Biochemist: The target is a copper-binding protein, or possibly one domain of it: MKLRYSFCVSLLVCLLASQWVAADDITRRATRLEPLELNAADGFSIKRYELEAGVYYRWRIQSDGLEEYKLLAPDFFRESWIDQVVVEGLEVKPMGLHAVEFDRSGQMDVWFVTIRPGTYPFYIEGLERQGFSGEFVVK

The starting binder is a nanobody: QVQLVESGGGLVQVGGSLRLSCVVSGSIFNIDEIGWYRQAPGKRREMVADIYSDGDTLYAGSVKGRFTISRDNAKKTSYLQMNNVKPEDTGVYYCRLYAKSFYWGQGTQVTVSS

Structure prediction before any mutation:
Amino acid sequence: MKLRYSFCVSLLVCLLASQWVAADDITRRATRLEPLELNAADGFSIKRYELEAGVYYRWRIQSDGLEEYKLLAPDFFRESWIDQVVVEGLEVKPMGLHAVEFDRSGQMDVWFVTIRPGTYPFYIEGLERQGFSGEFVVK
Amino acid sequence: QVQLVESGGGLVQVGGSLRLSCVVSGSIFNIDEIGWYRQAPGKRREMVADIYSDGDTLYAGSVKGRFTISRDNAKKTSYLQMNNVKPEDTGVYYCRLYAKSFYWGQGTQVTVSS
Repeated sequence: MKLRYSFCVSLLVCLLASQWVAADDITRRATRLEPLELNAADGFSIKRYELEAGVYYRWRIQSDGLEEYKLLAPDFFRESWIDQVVVEGLEVKPMGLHAVEFDRSGQMDVWFVTIRPGTYPFYIEGLERQGFSGEFVVK
Repeated sequence: QVQLVESGGGLVQVGGSLRLSCVVSGSIFNIDEIGWYRQAPGKRREMVADIYSDGDTLYAGSVKGRFTISRDNAKKTSYLQMNNVKPEDTGVYYCRLYAKSFYWGQGTQVTVSS
């Protein structure tokens, strides 16, 4: 009897604590993906990410600065909620994402939740045959 | 003027262990992350491990279970414990930190001999 009421109280406490947890623990609960390195000689460092729908991810993309890189994933961005893009500690909260582009060395973090299972290409525009083609596999 | 100095590199036998240190000096506050990267001969520089201000860690698949990253915020130092090293772990290991900007160290050589 006490355990059943404790379960109900625990659910209510979890809902109240989720306001506090959402401020801190959502950031801590993000799954940080292995960074995607953009290298002019070698292309993408990672050609395949295996993701789970409904999971909150951070995707770090790093450029060597030796080419201009326009990263596209139109089907993936359409099927995902893009929470933010972080550049130099500045947070952009977009309503959607078309591309991220590097014209020098640097790093961008894309924070997202993917919703629909499927296989979604990502690539550098115009450099696909130079090793800049990969895919997300969302299950 | 922020400087990162790696130390602890050297020769290590296959299956052995080595501990790298990265000491951060200069006027820097609120270090968001410290990481280790490596560059093997003929290879691109790749992430090895990252540790964040909240204590969370991230490892490259090739080192997961063998390497452990840690940080001591009071000493502004990161450690990379390399266990059960393999020939493919040979390379120059660079410390990198993020605090509003990225800063790189000069690198320390690790050579794994059979």

How does it sit?

Structural biologist: The model finds no convincing placement for it. Every structure and effect here is computed, so real binding may differ. Numbering is sequential along each chain, without an antibody scheme.

Biochemist: What does E33Q/L58V/K100N do, with a mutation in each of the binder's CDR loops?

Structural biologist: The old residues have no dependable contacts, and the mutant ranks worse. Its placement is also uncertain, so contacts can't say why.

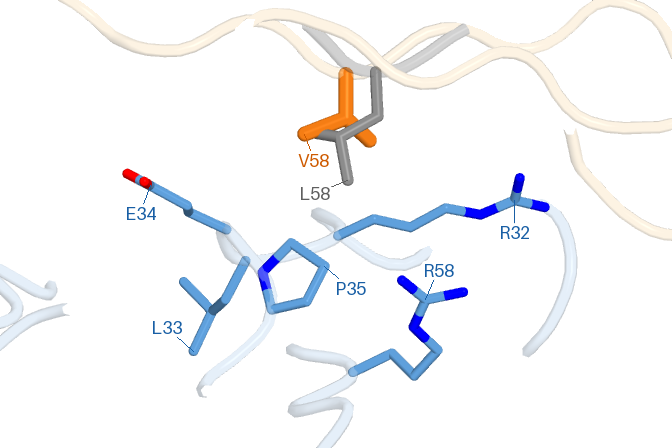
Binder L58V near target R32, L33, E34 and P35, with the old side chain gray, the new one orange and the target blue. Throughout, dashed lines are the polar contacts of just the one model drawn; some don't hold up in repeat predictions, and the text doesn't count them.

Biochemist: And L58V/R96D/F102Y on the starting design?

Structural biologist: Again there are no established partners to lose. It ranks worse, and reversing the charge at binder position 96 brings no settled pose in this combination.

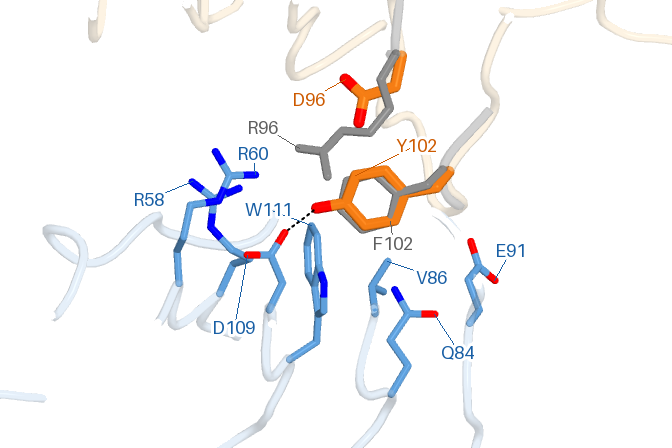
Binder R96D/F102Y near target R58, R60, D109 and W111, with the old binder overlaid on the new pose.

Biochemist: What about D54Y/D56E in CDR2?

Structural biologist: Neither aspartate has a known partner. Replacing them is predicted to destabilize the complex, whose geometry stays too uncertain to interpret.

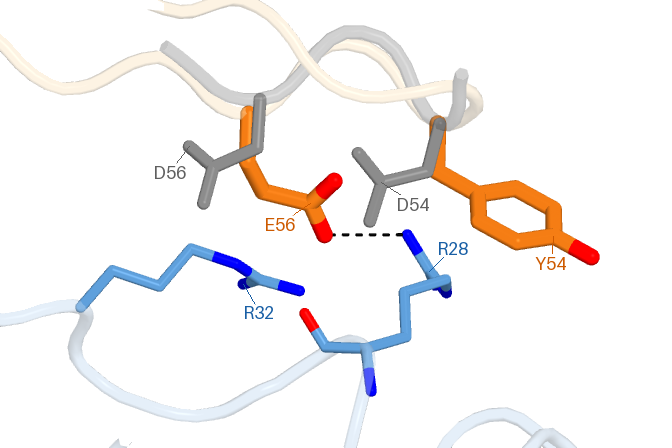
Binder D54Y/D56E near target R28 and R32.

Biochemist: D54E/R96G?

Structural biologist: That lengthens an acid and removes an arginine, neither reliably placed. The mutant ranks worse and remains undocked in any trustworthy sense, so the start is still the incumbent.

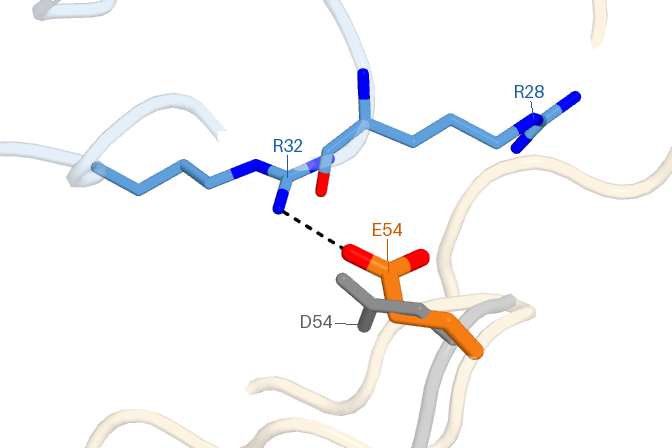
Binder D54E near target R28 and R32, with the old binder overlaid on the new pose.

Biochemist: How does Y52N fare?

Structural biologist: This CDR2 tyrosine has no defined contact either. The mutant ranks better and becomes the incumbent. A credible pose appears, with N52 just grazing target R32. So faint a contact explains little, but losing the bulky ring may let the loop settle.

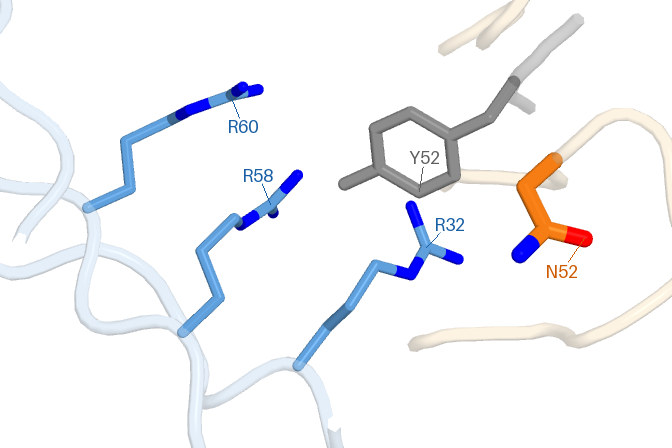
Binder Y52N near target R32, R58 and R60.

Biochemist: What happens with L58F/R96M/F102L on that background?

Structural biologist: Binder L58 rests against target R32, L33 and E34. In CDR3, R96 hydrogen-bonds to target Q107 but lies near the like-charged R60, while F102 leans on Q107. The mutant ranks far worse. The pose dissolves, perhaps through disturbed packing, though no single mutation can be blamed.

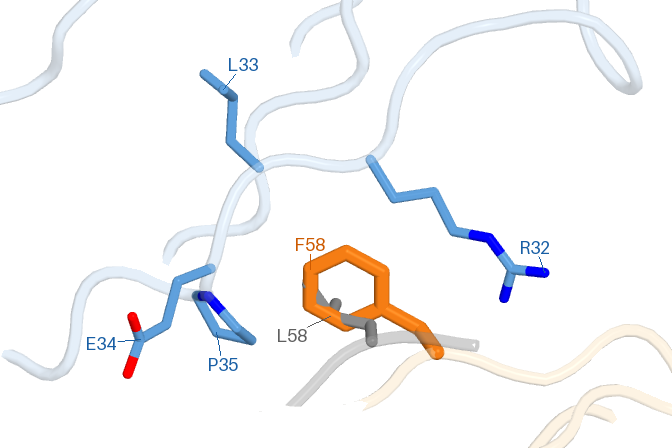
Binder L58F near target R32, L33, E34 and P35.

Biochemist: And R96M alone?

Structural biologist: It gives up that same hydrogen bond and charge clash. This is predicted to stabilize the complex, and it is carried forward. M96 only brushes target R60, while binder F102 now packs against R60 and binder M47 against target E34. In this pose, relieving repulsion probably outweighs the lost bond. The previous loss therefore seems to involve L58F, F102L or both.

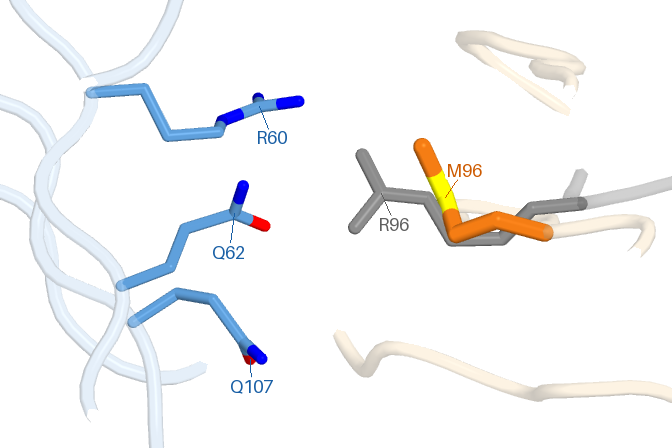
Binder R96M near target R60, Q62 and Q107.

Biochemist: What about D50E/F102T?

Structural biologist: Binder D50 forms a salt bridge with target R32, and F102 covers target R60 and Q107. A large destabilization is predicted. E50 reaches target R58 as well as R32, and T102 hydrogen-bonds to Q107, but the ring's packing is gone, as is binder D56's bridge to R32. The new polar contacts apparently don't repay those losses.

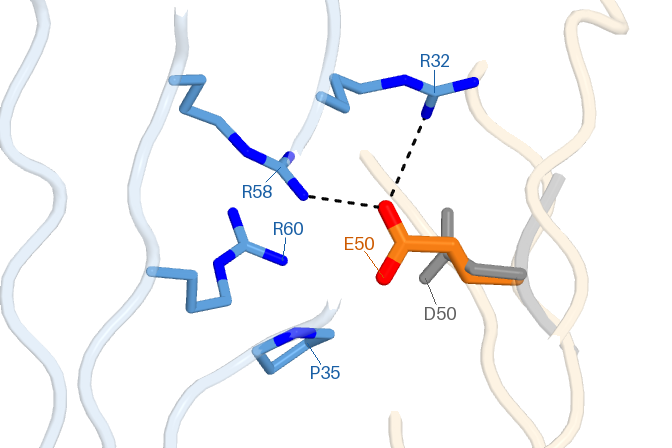
Binder D50E near target R32, P35, R58 and R60.

Biochemist: And E33N/N52E?

Structural biologist: Binder E33, in CDR1, pairs with target R32, R58 and R60, while N52 hardly reaches R32. The mutant ranks better and takes over as incumbent. E52 now engages that arginine cluster, and N33 hydrogen-bonds to target R60 and Q107.

The pose shifts too. Binder D32 gains a salt bridge to target R60, and framework R44 bonds to the target backbone at D42 and G43 instead of packing on N39. Binder Y37 loses target Q62, and binder D50 loses R32. Position 52 may be the better place for the acid, although the mutations can't be credited separately.

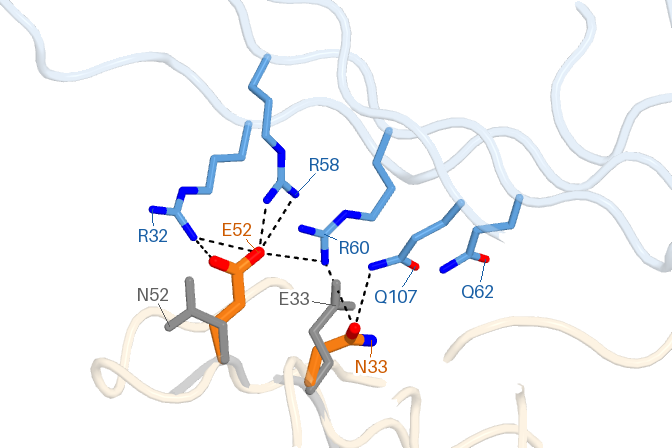
Binder E33N/N52E near target R32, R58, R60 and Q107, with the old binder overlaid on the new pose.

Biochemist: What does E52D/Y98E do?

Structural biologist: Binder E52 holds the arginine cluster. Y98, in CDR3, lies against target E88, G106 and Q107, hydrogen-bonding to E88 and the Q107 backbone. The mutant ranks far worse, with no reliable pose. Aspartate may fall short of the arginines, and glutamate at 98 would trade ring packing for repulsion from E88. Either could be responsible.

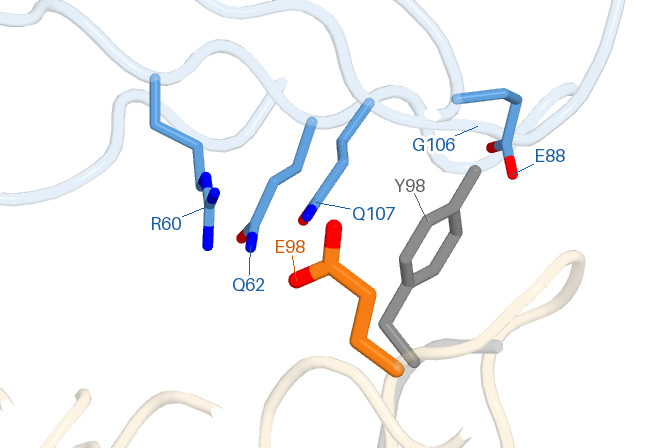
Binder Y98E near target E88, G106 and Q107, with the mutant overlaid on the earlier pose.

Biochemist: D32W?

Structural biologist: Binder D32 makes the salt bridge to target R60. Tryptophan there is predicted to destabilize the complex severely, and the model can no longer place the binder. The lost charge, the added bulk or both are the likely cause.

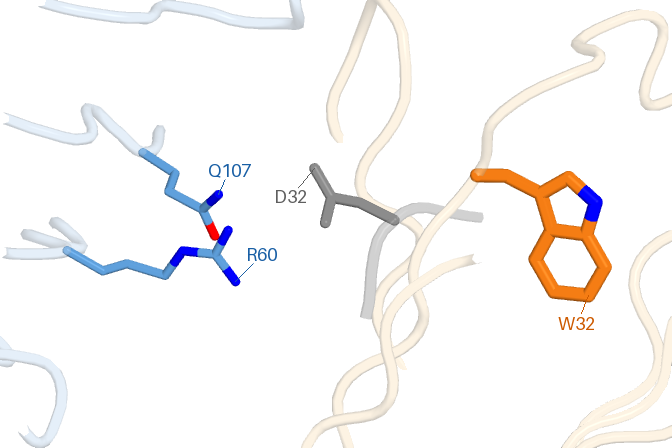
Binder D32W near target R60 and Q107.

Biochemist: What about I28V/E52Y/K100G?

Structural biologist: Binder I28 has no lasting contact, E52 bridges the arginines, and K100 skims target E88. This one ranks worse. Y52 packs against target R32 and hydrogen-bonds to R58, but cannot form salt bridges, and binder N33 loses target Q107. The missing charge is my main suspect, since contacts at the other mutated positions don't change.

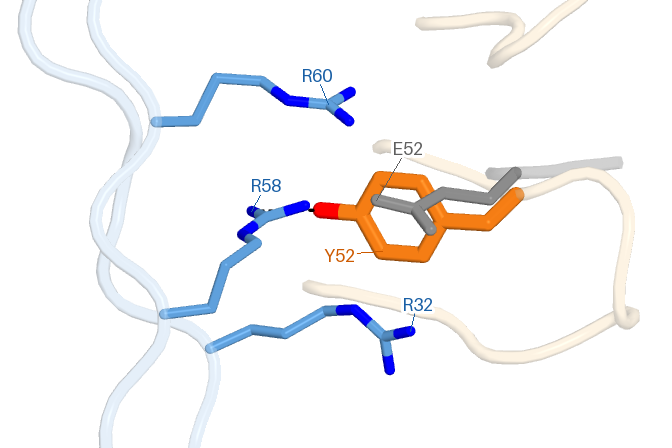
Binder E52Y near target R32, R58 and R60.

Biochemist: And I31V/D56E/K100G?

Structural biologist: Binder I31 has no steady partner, D56 both packs and forms a salt bridge with target R32, and K100 again skims target E88. The model predicts a more stable complex, so this is the new incumbent. E56 keeps the packing without the bridge, and binder E52 and L58 now also press against R32. A snugger fit around that arginine may help, though no mutation is isolated.

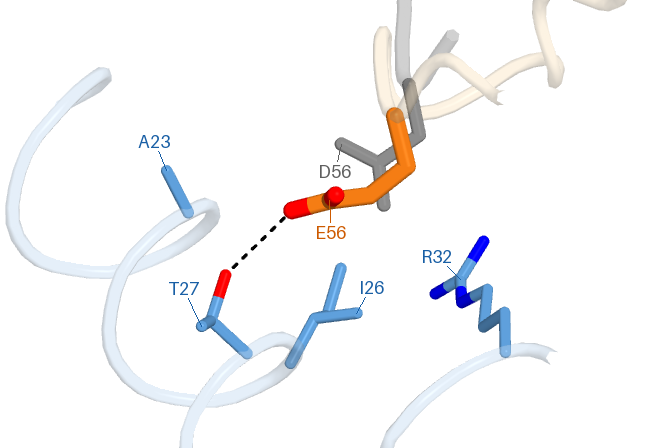
Binder D56E near target A23, I26, T27 and R32.

Biochemist: How does D54E do by itself here?

Structural biologist: Binder D54 is salt-bridged to target R32. The mutant ranks worse. E54 finds no steady partner, binder L58 slips from target R32 to P35, and binder N33 and M47 lose target R60 and P35, respectively. The charge is unchanged, so aspartate's shorter reach probably fits better.

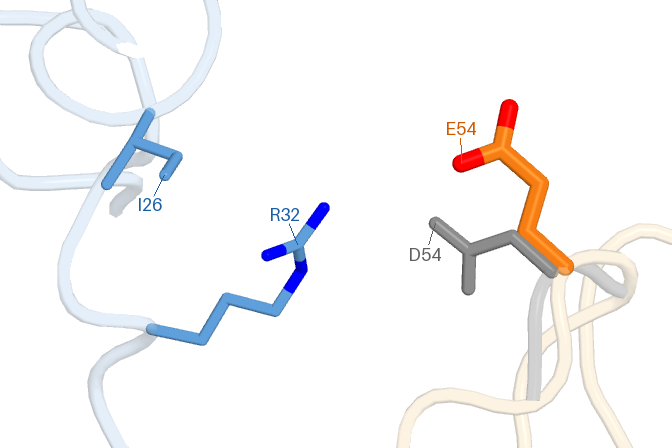
Binder D54E near target I26 and R32.

Biochemist: I28V/N30D/I34V, all in CDR1?

Structural biologist: None of these positions consistently touches the target. The mutant ranks about the same, and the incumbent stays. The replacements make no steady contact either, which plausibly explains the indifference.

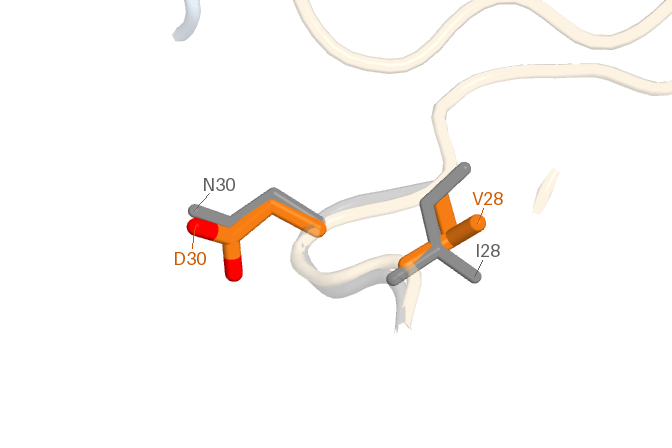
Binder I28V/N30D, with no target residue close enough to draw.

Biochemist: What about N33H/L58Y?

Structural biologist: Binder N33 hydrogen-bonds to target R60 and Q107, and L58 lies against target R32. The pair is predicted to destabilize the complex greatly. H33 keeps only Q107, while Y58 retains the packing and adds a hydrogen bond to target R58. Further off, binder R44, M47 and Y98 lose contacts with target G43, P35 and E88, respectively. The larger rings may lever the interface out of position.

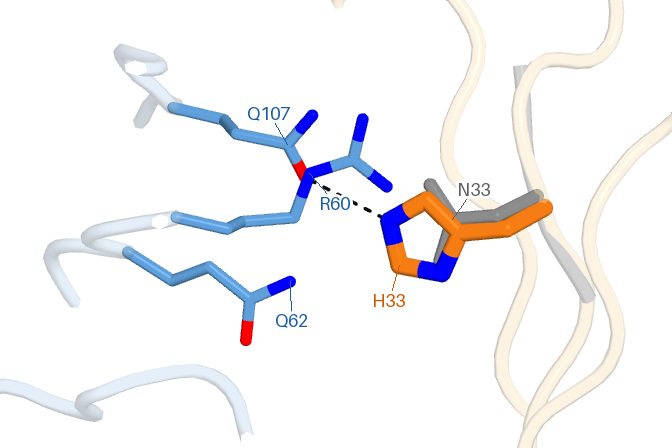
Binder N33H near target R60, Q62 and Q107.

Biochemist: And D54N/Y98G?

Structural biologist: Binder D54 pairs with target R32, and Y98 spans target E88, G106 and Q107. The mutant ranks far worse and has no dependable pose. Neutralizing the acid and deleting the ring presumably weaken separate anchors, in unknown proportion.

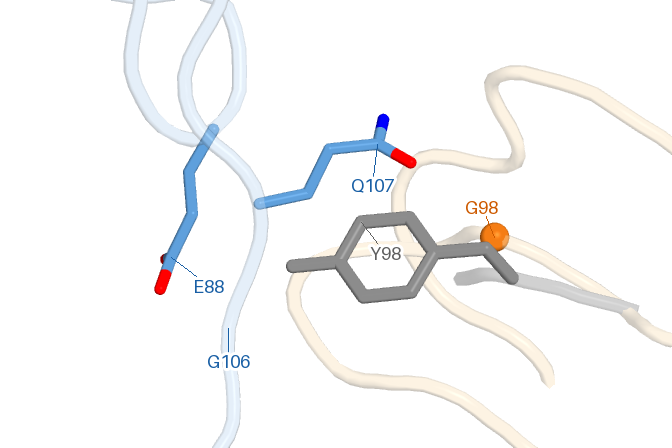
Binder Y98G near target E88, G106 and Q107.

Biochemist: Which design is best overall?

Structural biologist: The one carrying I31V/E33N/Y52E/D56E/R96M/K100G. It ranks far better than the start and has a confidently predicted interface: QVQLVESGGGLVQVGGSLRLSCVVSGSIFNVDNIGWYRQAPGKRREMVADIESDGETLYAGSVKGRFTISRDNAKKTSYLQMNNVKPEDTGVYYCMLYAGSFYWGQGTQVTVSS

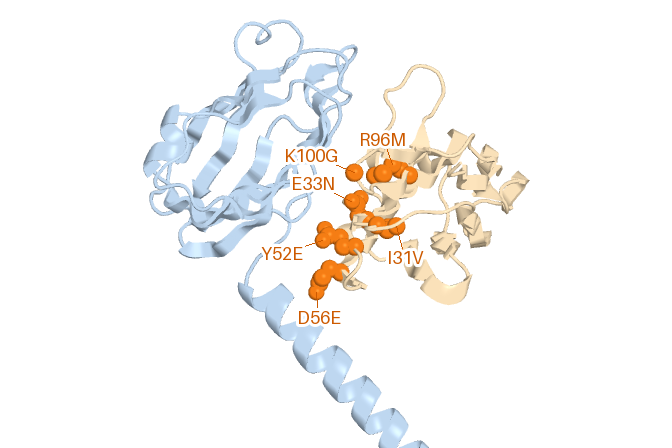
The final complex, with the target pale blue, the binder pale orange and side chains that differ from the start as orange spheres.

Biochemist: So what does this target want from a binder?

Structural biologist: The predictions favor well-placed acids facing the target's R32, R58 and R60. On the binder, that means glutamate at 52 to reach the whole cluster, aspartate at 54 for R32 and aspartate at 32 for R60. Binder N33 adds a compact polar link to target R60 and Q107, while binder E56 and L58 pack around R32.

They also favor aromatics in CDR3, with Y98 against target E88, G106 and Q107, and F102 against Q62 and G106. The framework contributes through binder R44, which pairs with target D42 and the neighboring backbone, and binder M47 on target E34 and P35.

Avoid a positive charge at binder 96, tryptophan at 32 and a longer acid at 54. With less certainty, because those mutations come in combinations, avoid rings at 33, 52 and 58, and keep the aromatics at 98 and 102.